# Side-chain changes in a nanobody designed against arsenate reductase

The target was arsenate reductase, an enzyme that reduces arsenate to arsenite.

Target sequence: MTDFPVTIFHNPKCGTSRNTLAIIEAAGYAPTVVEYLKTGWTLEQLKDLAARTGVGARGLLRVKGTPAEELGLTDPAIADDAILAAMVEHPILVERPIVVTPKGAVLARPKERVLDVLDRQPPADAS

Starting nanobody sequence: DVQLVESGGGLVQAGGSLRVSCAASGRTSSIADMGWFRQAPGKEREFVAAIIWYTLITYYADSVKGRFTISRDSAKNTVYLQMNSLKPEDTAVYYCAARGYGILRSVYKAEEYDYWGQGTQVTVSS

A model of the two together, with the target as the first chain:
């Protein structure tokens, strides 16, 4: 009766991101895939996702494989706004994947967290 | 507090179009999502459409998908519902709703919305 759109903020070079997408597709969805490294982020998007996922700006910060430490973002004293501003400048700083559905938003790390925001599950043998 | 005021309702022929709007005022920076619900006489209020304020992701009830479009104007803190290809069964009072942030709160459920307008009547004649 009601549409159930699934949006995934995706990095195709990331195993967790690919595996989360596979779970979504195995559950029977045709998700909207946003390759955020190509489209970038706005500050407003990042504030929204930090709040909606419940992990905050620091919880969205990707450290390994990014310039996060070089940019001073791992300092516990740095303000959330500085982290978010750096993510606008350097989209790679945002952890992935982020999945948004009518049920809410999740940072799907581990990939199984995506099931919290879906209204269907993949078949039992789709692990 | 957030206050919501709907406008733009009216009488329209089947097959016609109408745009309703919802102006938000007060502490509008606290708004995470806005949506439209409708209620026909003798029925429960039902979900029509919702928009995530900052990502612009939209959701629609199956009965209106392809015919209705929700959008927003951040400069005016206003949400619009463009209703095309109207049918007599679309006749209802249309309510604007808004909510703040919450974890795993469904956009479809009226009880998850914190602020409500007083409604605007839409009547579709055959």
């Amino acid at each position: 009766m009601t549409d159930f759109p699934v949006t995934i903020f995706h990095n195709p070079k990331c195993g967790t991101s690919r595996n989360t997408l596979a779970i979504i597709e195995a559950a029977g969805y045709a998700p909207t895939v946003v390759e955020y490294l190509k489209t970038g982020w706005t500050l407003e998007q990042l504030k929204d996702l930090a709040a909606r996922t419940g992990v905050g700006a620091r919880g969205l910060l990707r450290v390994k494989g990014t310039p996060a430490e070089e940019l001073g973002l791992t300092d516990p004293a740095i303000a959330d706004d500085a982290i978010l501003a750096a993510m606008v400048e350097h989209p790679i700083l945002v952890e992935r994947p982020i999945v948004v559905t009518p049920k809410g938003a999740v940072l799907a790390r581990p990939k199984e967290r995506v099931l919290d925001v879906l209204d269907r599950q993949p078949p039992a043998d789709a692990s | 507090d957030v206050q919501l005021v709907e406008s733009g309702g009216g009488l329209v022929q089947a097959g016609g179009s109408l745009r309703v709007s919802c102006a938000a005022s007060g502490r509008t920076s606290s708004i995470a999502d806005m949506g439209w619900f409708r209620q026909a006489p003798g029925k429960e209020r039902e979900f029509v459409a919702a928009i995530i304020w900052y990502t612009l992701i939209t959701y629609y009830a199956d009965s209106v998908k392809g015919r209705f479009t929700i959008s927003r104007d951040s400069a005016k803190n206003t949400v619009y519902l463009q209703m095309n290809s109207l049918k007599p069964e679309d006749t209802a009072v249309y309510y604007c709703a808004a909510r703040g942030y919450g974890i795993l709160r469904s956009v479809y459920k009226a009880e998850e919305y914190d602020y409500w307008g007083q409604g605007t009547q839409v009547t579709v004649s055959s």

The site comprised a helical face including target Glu44, Gln45, Asp48, Leu49, Ala51 and Arg52, strand residues such as Thr7, Val100 and Thr101, and loops around Pro5 and Pro102. All structures and binding effects described here were predicted by computation, and none was measured. Numbering is sequential along each chain and follows no antibody scheme. Each variant was made from the current lead, initially the starting nanobody, and compared with it.

## I103Y + V107T

The I103Y + V107T variant was predicted to bind far worse. In CDR3, binder Ile103 had grazed target residues 51–54, while Val107 packed against target Pro102 and shared a backbone hydrogen bond with it. No reliable pose emerged, so crowding by tyrosine and poorer packing by polar threonine remained untested explanations.

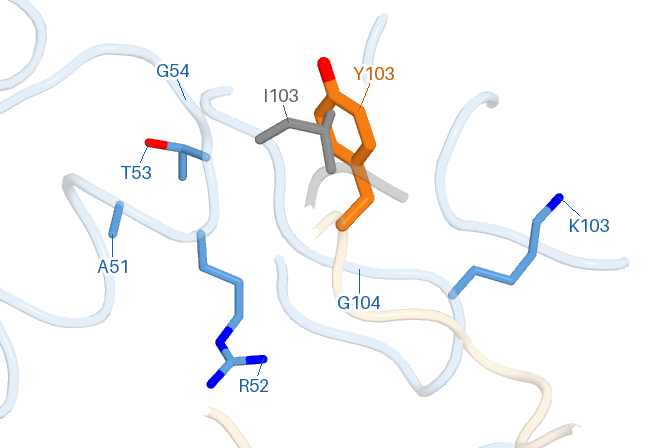
I103Y is overlaid on the earlier pose near target Ala51, Arg52, Thr53 and Gly54, with the old side chain gray, the new one orange and target residues blue. Each close-up shows one of several predicted models, with close polar atoms joined by dashes; some don't hold up in repeat predictions, and the text doesn't count them.

## A32V + Y101S

Combining A32V with Y101S gave a variant that scored far below the current lead. Binder Ala32 had hydrogen-bonded to target Arg52 through its backbone. Binder Tyr101 had hydrogen-bonded to target Asp48 and lain against Asp48, Ala51 and Arg52. Serine is probably too short to cover that surface, but the variant could not be placed confidently and neither change was isolated.

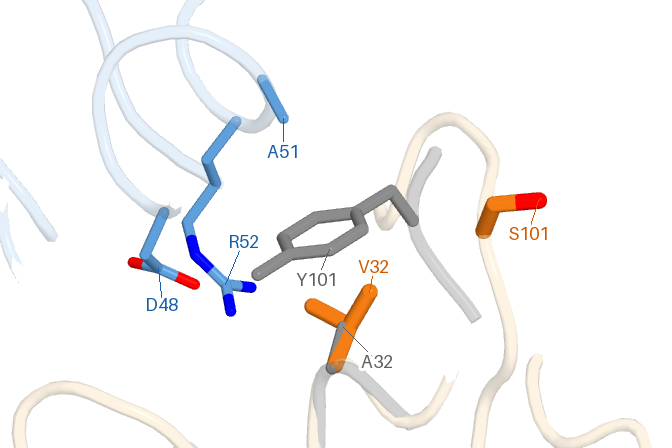
Y101S and A32V are overlaid on the earlier pose beside target Asp48, Ala51 and Arg52.

## I52L + Y54F

With I52L + Y54F, the nanobody was predicted to bind far better. Both CDR2 positions kept their partners: binder Leu52 packed against target Arg52, and binder Phe54 against target Glu44 and Asp48. Shifting a branch point and removing a hydroxyl may have refined the fit, although the unchanged contacts did not explain the gain. The variant became the current lead.

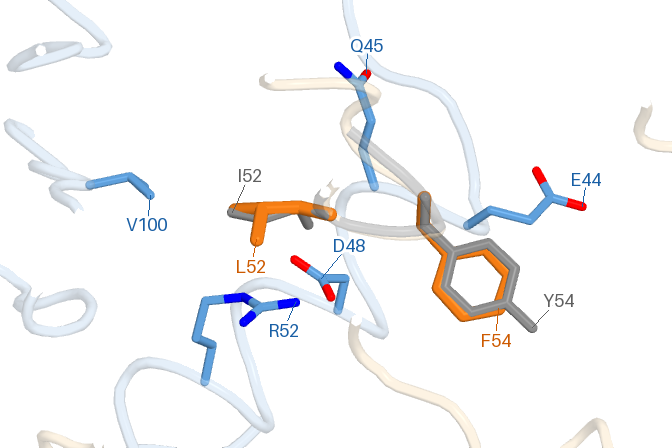
Y54F and I52L are shown with target Glu44, Gln45, Asp48, Arg52 and Val100.

## D33W + Y59I

D33W + Y59I was predicted to destabilize the complex severely. Binder Asp33 had formed a salt bridge with target Arg52, and binder Tyr59 had rested on target Pro5, Thr101 and Pro102, hydrogen-bonding to the Thr101 backbone. Tryptophan lacks the charge and isoleucine the ring and hydroxyl, so either change could explain why no convincing pose was found.

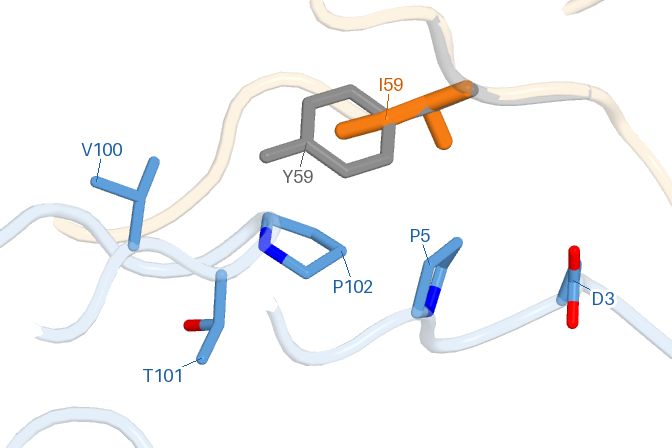
Y59I is overlaid on the earlier pose near target Asp3, Pro5, Val100, Thr101 and Pro102.

## L52Q

The single change L52Q scored above the current lead and was carried forward. Binder Gln52 still packed against target Arg52, and its amide may have suited that charged neighborhood.

Other contacts shifted. Binder Phe54 left target Asp48 for Gln45, gaining packing and a backbone hydrogen bond, and binder Ile103 formed a backbone hydrogen bond with target Ala51. Binder Asp62 no longer sat near the like-charged target Asp3, while binder Tyr59 lost its bond to target Thr101. The benefit may have come from this resettling.

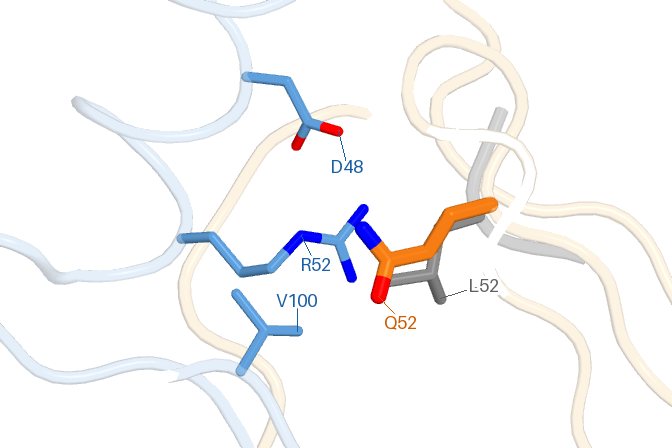
L52Q is shown with target Asp48, Arg52 and Val100.

## T58L + Y59R

The T58L + Y59R variant scored well below the current lead, a large loss. Binder Thr58 had only brushed target Pro5, whereas Tyr59 packed against target Pro5 and Pro102. Aromatic rings stack well on proline, and flexible, charged arginine may have been a poor substitute, though no dependable pose was available to show this.

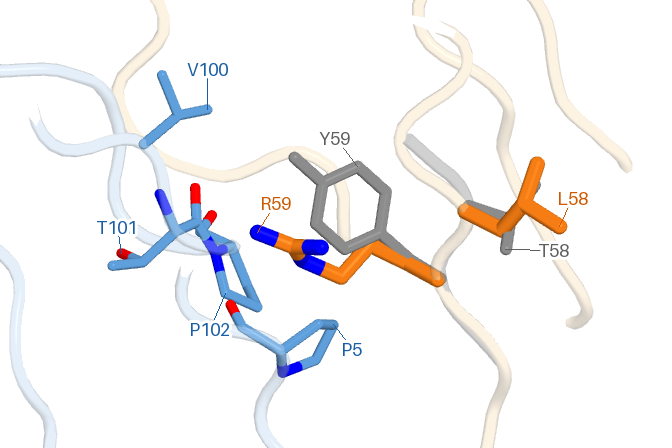
Y59R and T58L are overlaid on the earlier pose beside target Pro5, Val100, Thr101 and Pro102.

## G102E + V107P

For G102E + V107P, predicted binding was much worse. Binder Gly102 had lightly touched target Ala51 and Arg52, and binder Val107 had provided packing and a backbone hydrogen bond at target Pro102. The variant's placement was uncertain. Glutamate adds bulk and charge, and proline restricts the backbone and removes its amide hydrogen, so either might have distorted CDR3.

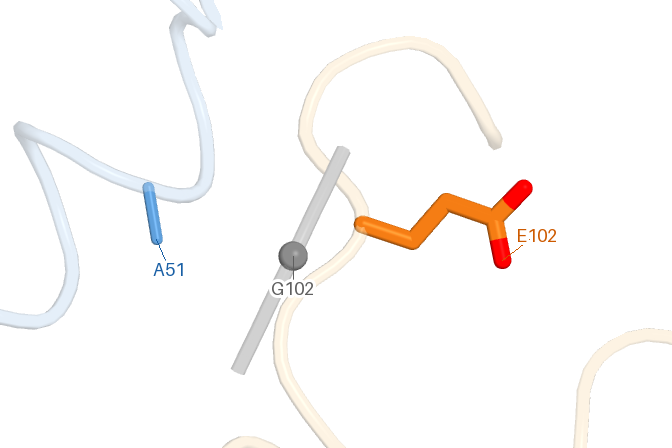
G102E is overlaid on the earlier pose next to target Ala51.

## T58I + Y101K

T58I + Y101K was predicted to bind worse. Binder Ile58 grazed target Pro5, as threonine had. Binder Lys101 kept the tyrosine's packing against target Asp48 and added a salt bridge to Glu44. Exposed salt bridges often contribute little because they compete with water, and this one may not have compensated for the missing ring.

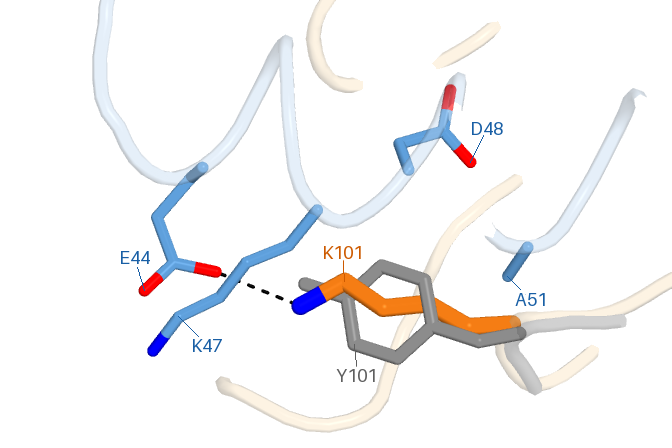
Y101K is shown with target Glu44, Lys47, Asp48 and Ala51.

## Q52G + G102V

Together, Q52G and G102V were predicted to destabilize the complex greatly. Binder Gly52 lost the packing against target Arg52, and binder Val102 made no persistent contact where glycine had grazed the helix. Binder Phe54 moved from target Gln45 back to Asp48, and binder Ile103 lost its bond to target Ala51. Regained hydrogen bonds from binder Ala32 to target Arg52 and binder Tyr101 to target Asp48 apparently did not offset these losses.

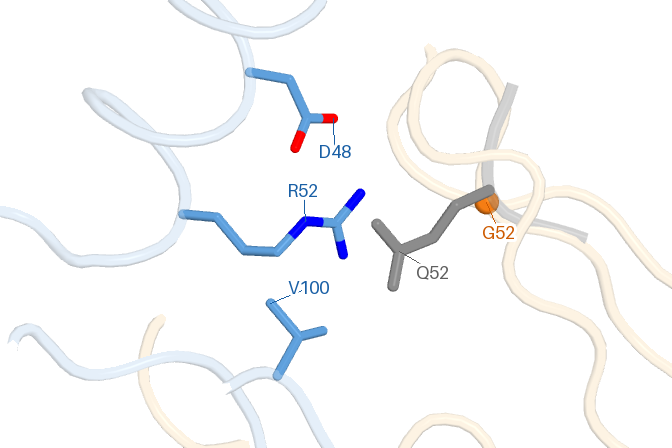
Q52G is shown with target Asp48, Arg52 and Val100.

## S106N

S106N was predicted to stabilize the complex, and the variant became the current lead. Binder Asn106, like the serine before it, made only glancing contact with target Pro102. The contacts therefore did not account for the improvement, which might reflect the conformation of CDR3.

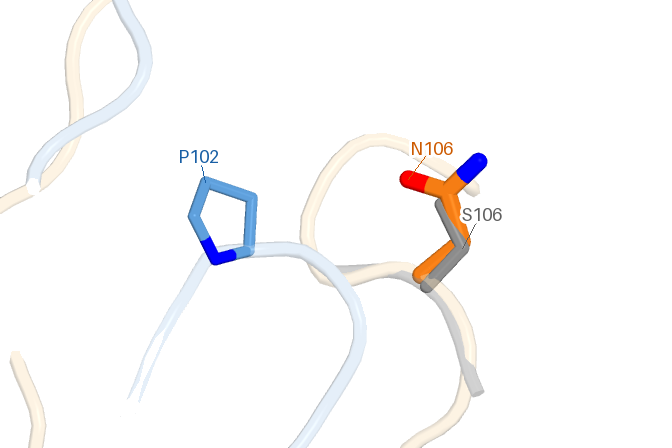
S106N is shown beside target Pro102.

## T55I + I103T

The pair T55I + I103T scored far below the current lead. Binder Thr55 had skimmed target Phe9 and Gln45, whereas Ile55 packed against target Gln45, Asp48, Leu49 and Val100. Binder Thr103, however, lost isoleucine's packing on target Gly54 and its backbone bond to Ala51, and binder Phe54 again shifted from target Gln45 to Asp48. A loosened CDR3 or an awkward fit of β-branched Ile55 could have outweighed the added packing.

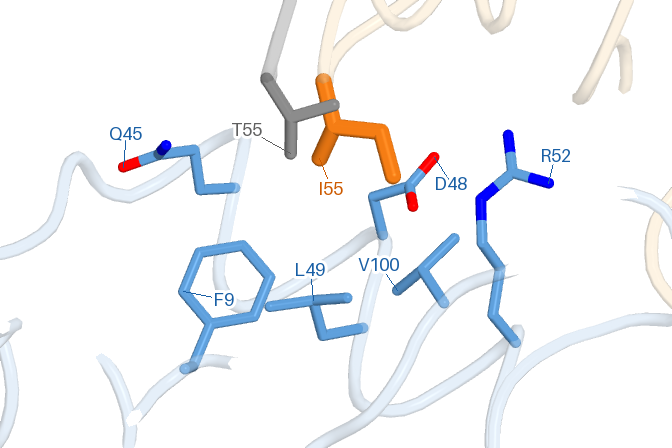
T55I is shown with target Phe9, Gln45, Asp48, Leu49, Arg52 and Val100.

## G102N + N106D

With G102N + N106D, predicted binding was far worse. Binder Gly102 had lain lightly against target Ala51 and Arg52, and binder Asn106 against target Pro102. No trustworthy pose was obtained. Every replacement of binder Gly102 had accompanied a large loss, suggesting a need for glycine's small size or flexibility, although the new charge at 106 could also have contributed.

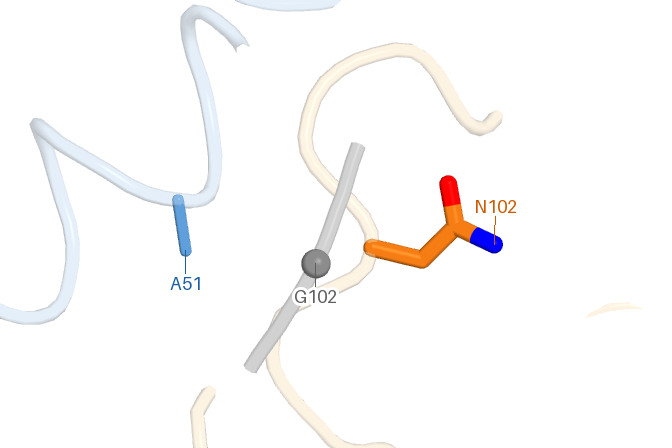
G102N is overlaid on the earlier pose next to target Ala51.

## F54G + Y101F

The F54G + Y101F variant scored below the current lead. Binder Gly54 made a backbone hydrogen bond to target Asp48, but the ring's packing on target Glu44 and Gln45 was gone, as was its backbone bond to Gln45. Binder Phe101 covered target Asp48, Ala51 and Arg52, where tyrosine had touched Lys47 and Asp48. Binder Thr55 gained packing on target Asp48 and Leu49. Losing the ring at 54 was a plausible cause, but could not be separated from losing the hydroxyl at 101.

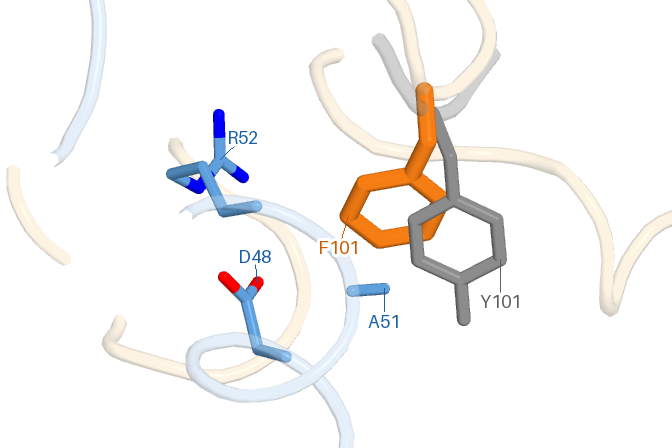
Y101F is shown with target Asp48, Ala51 and Arg52, with the old binder overlaid on the new pose.

## Q52L + T55L

Q52L + T55L was predicted to bind better, and both changes were retained. Binder Leu52 kept the packing on target Arg52, while Leu55 replaced threonine's light touch with packing against target Gln45, Asp48, Leu49 and Val100. Binder Tyr59 recovered its hydrogen bond to target Thr101, and binder Phe54 returned from target Gln45 to Asp48.

Because glutamine had earlier outscored leucine at 52, hydrophobic burial of Leu55 was the likelier source of the gain. Ile55 had reached the same residues in a variant that fared poorly, so either side-chain shape or the accompanying changes probably mattered.

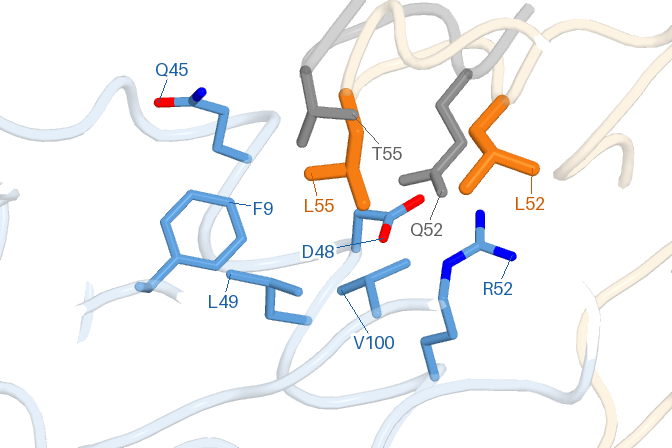
T55L and Q52L are shown with target Phe9, Gln45, Asp48, Leu49, Arg52 and Val100.

## D33W + I103N

D33W + I103N scored far below the current lead. Binder Asp33 had paired with target Arg52, and binder Ile103 had just grazed target residues 51–54. As in the earlier Trp33 variant, no credible pose emerged. Loss of the salt bridge was a likely shared cause, although polar Asn103 may have added to the penalty.

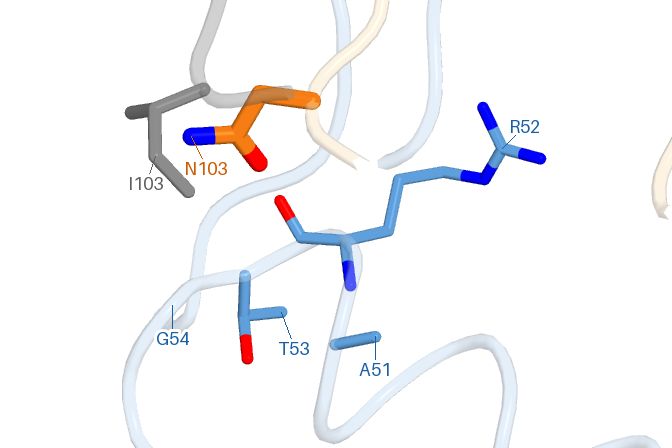
I103N is shown with target Ala51, Arg52, Thr53 and Gly54.

## The best design

The best design carried I52L + Y54F + T55L + S106N. It was predicted to bind far better than the starting nanobody, with a confidently modelled interface.

Final nanobody sequence: DVQLVESGGGLVQAGGSLRVSCAASGRTSSIADMGWFRQAPGKEREFVAAILWFLLITYYADSVKGRFTISRDSAKNTVYLQMNSLKPEDTAVYYCAARGYGILRNVYKAEEYDYWGQGTQVTVSS

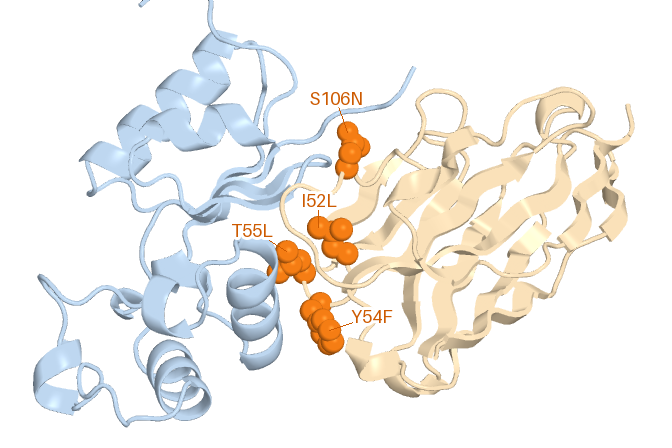
The final complex is shown with the target pale blue, the binder pale orange and side chains that differ from the start as orange spheres.

## What the predictions favor at this site

Along the target helix, the predictions favored an acidic binder residue at 33 to pair with target Arg52, and leucine or glutamine at binder 52 to pack against it. They also favored aromatic rings at binder 54 and 101, with Phe54 over target Glu44 and Asp48, and Tyr101 hydrogen-bonded to Asp48. Binder Leu55 supplied a nonpolar side chain reaching target Leu49 and Val100, and binder Ile57, never varied, packed against target Thr7 and Val100.

Around target Pro102, the favored arrangement combined the ring of binder Tyr59 with the packing and backbone bond of binder Val107, and asparagine outscored serine at binder 106. The unvaried binder Tyr108 and Lys65 added packing on target Pro102 and a salt bridge to target Asp3, respectively.

The predictions argued against removing the rings at binder 54, 59 or 101, placing tryptophan at 33 or glycine at 52, and replacing binder Gly102, Ile103 or Val107. These cautions all came from paired changes, so the responsibility of each position remained an inference.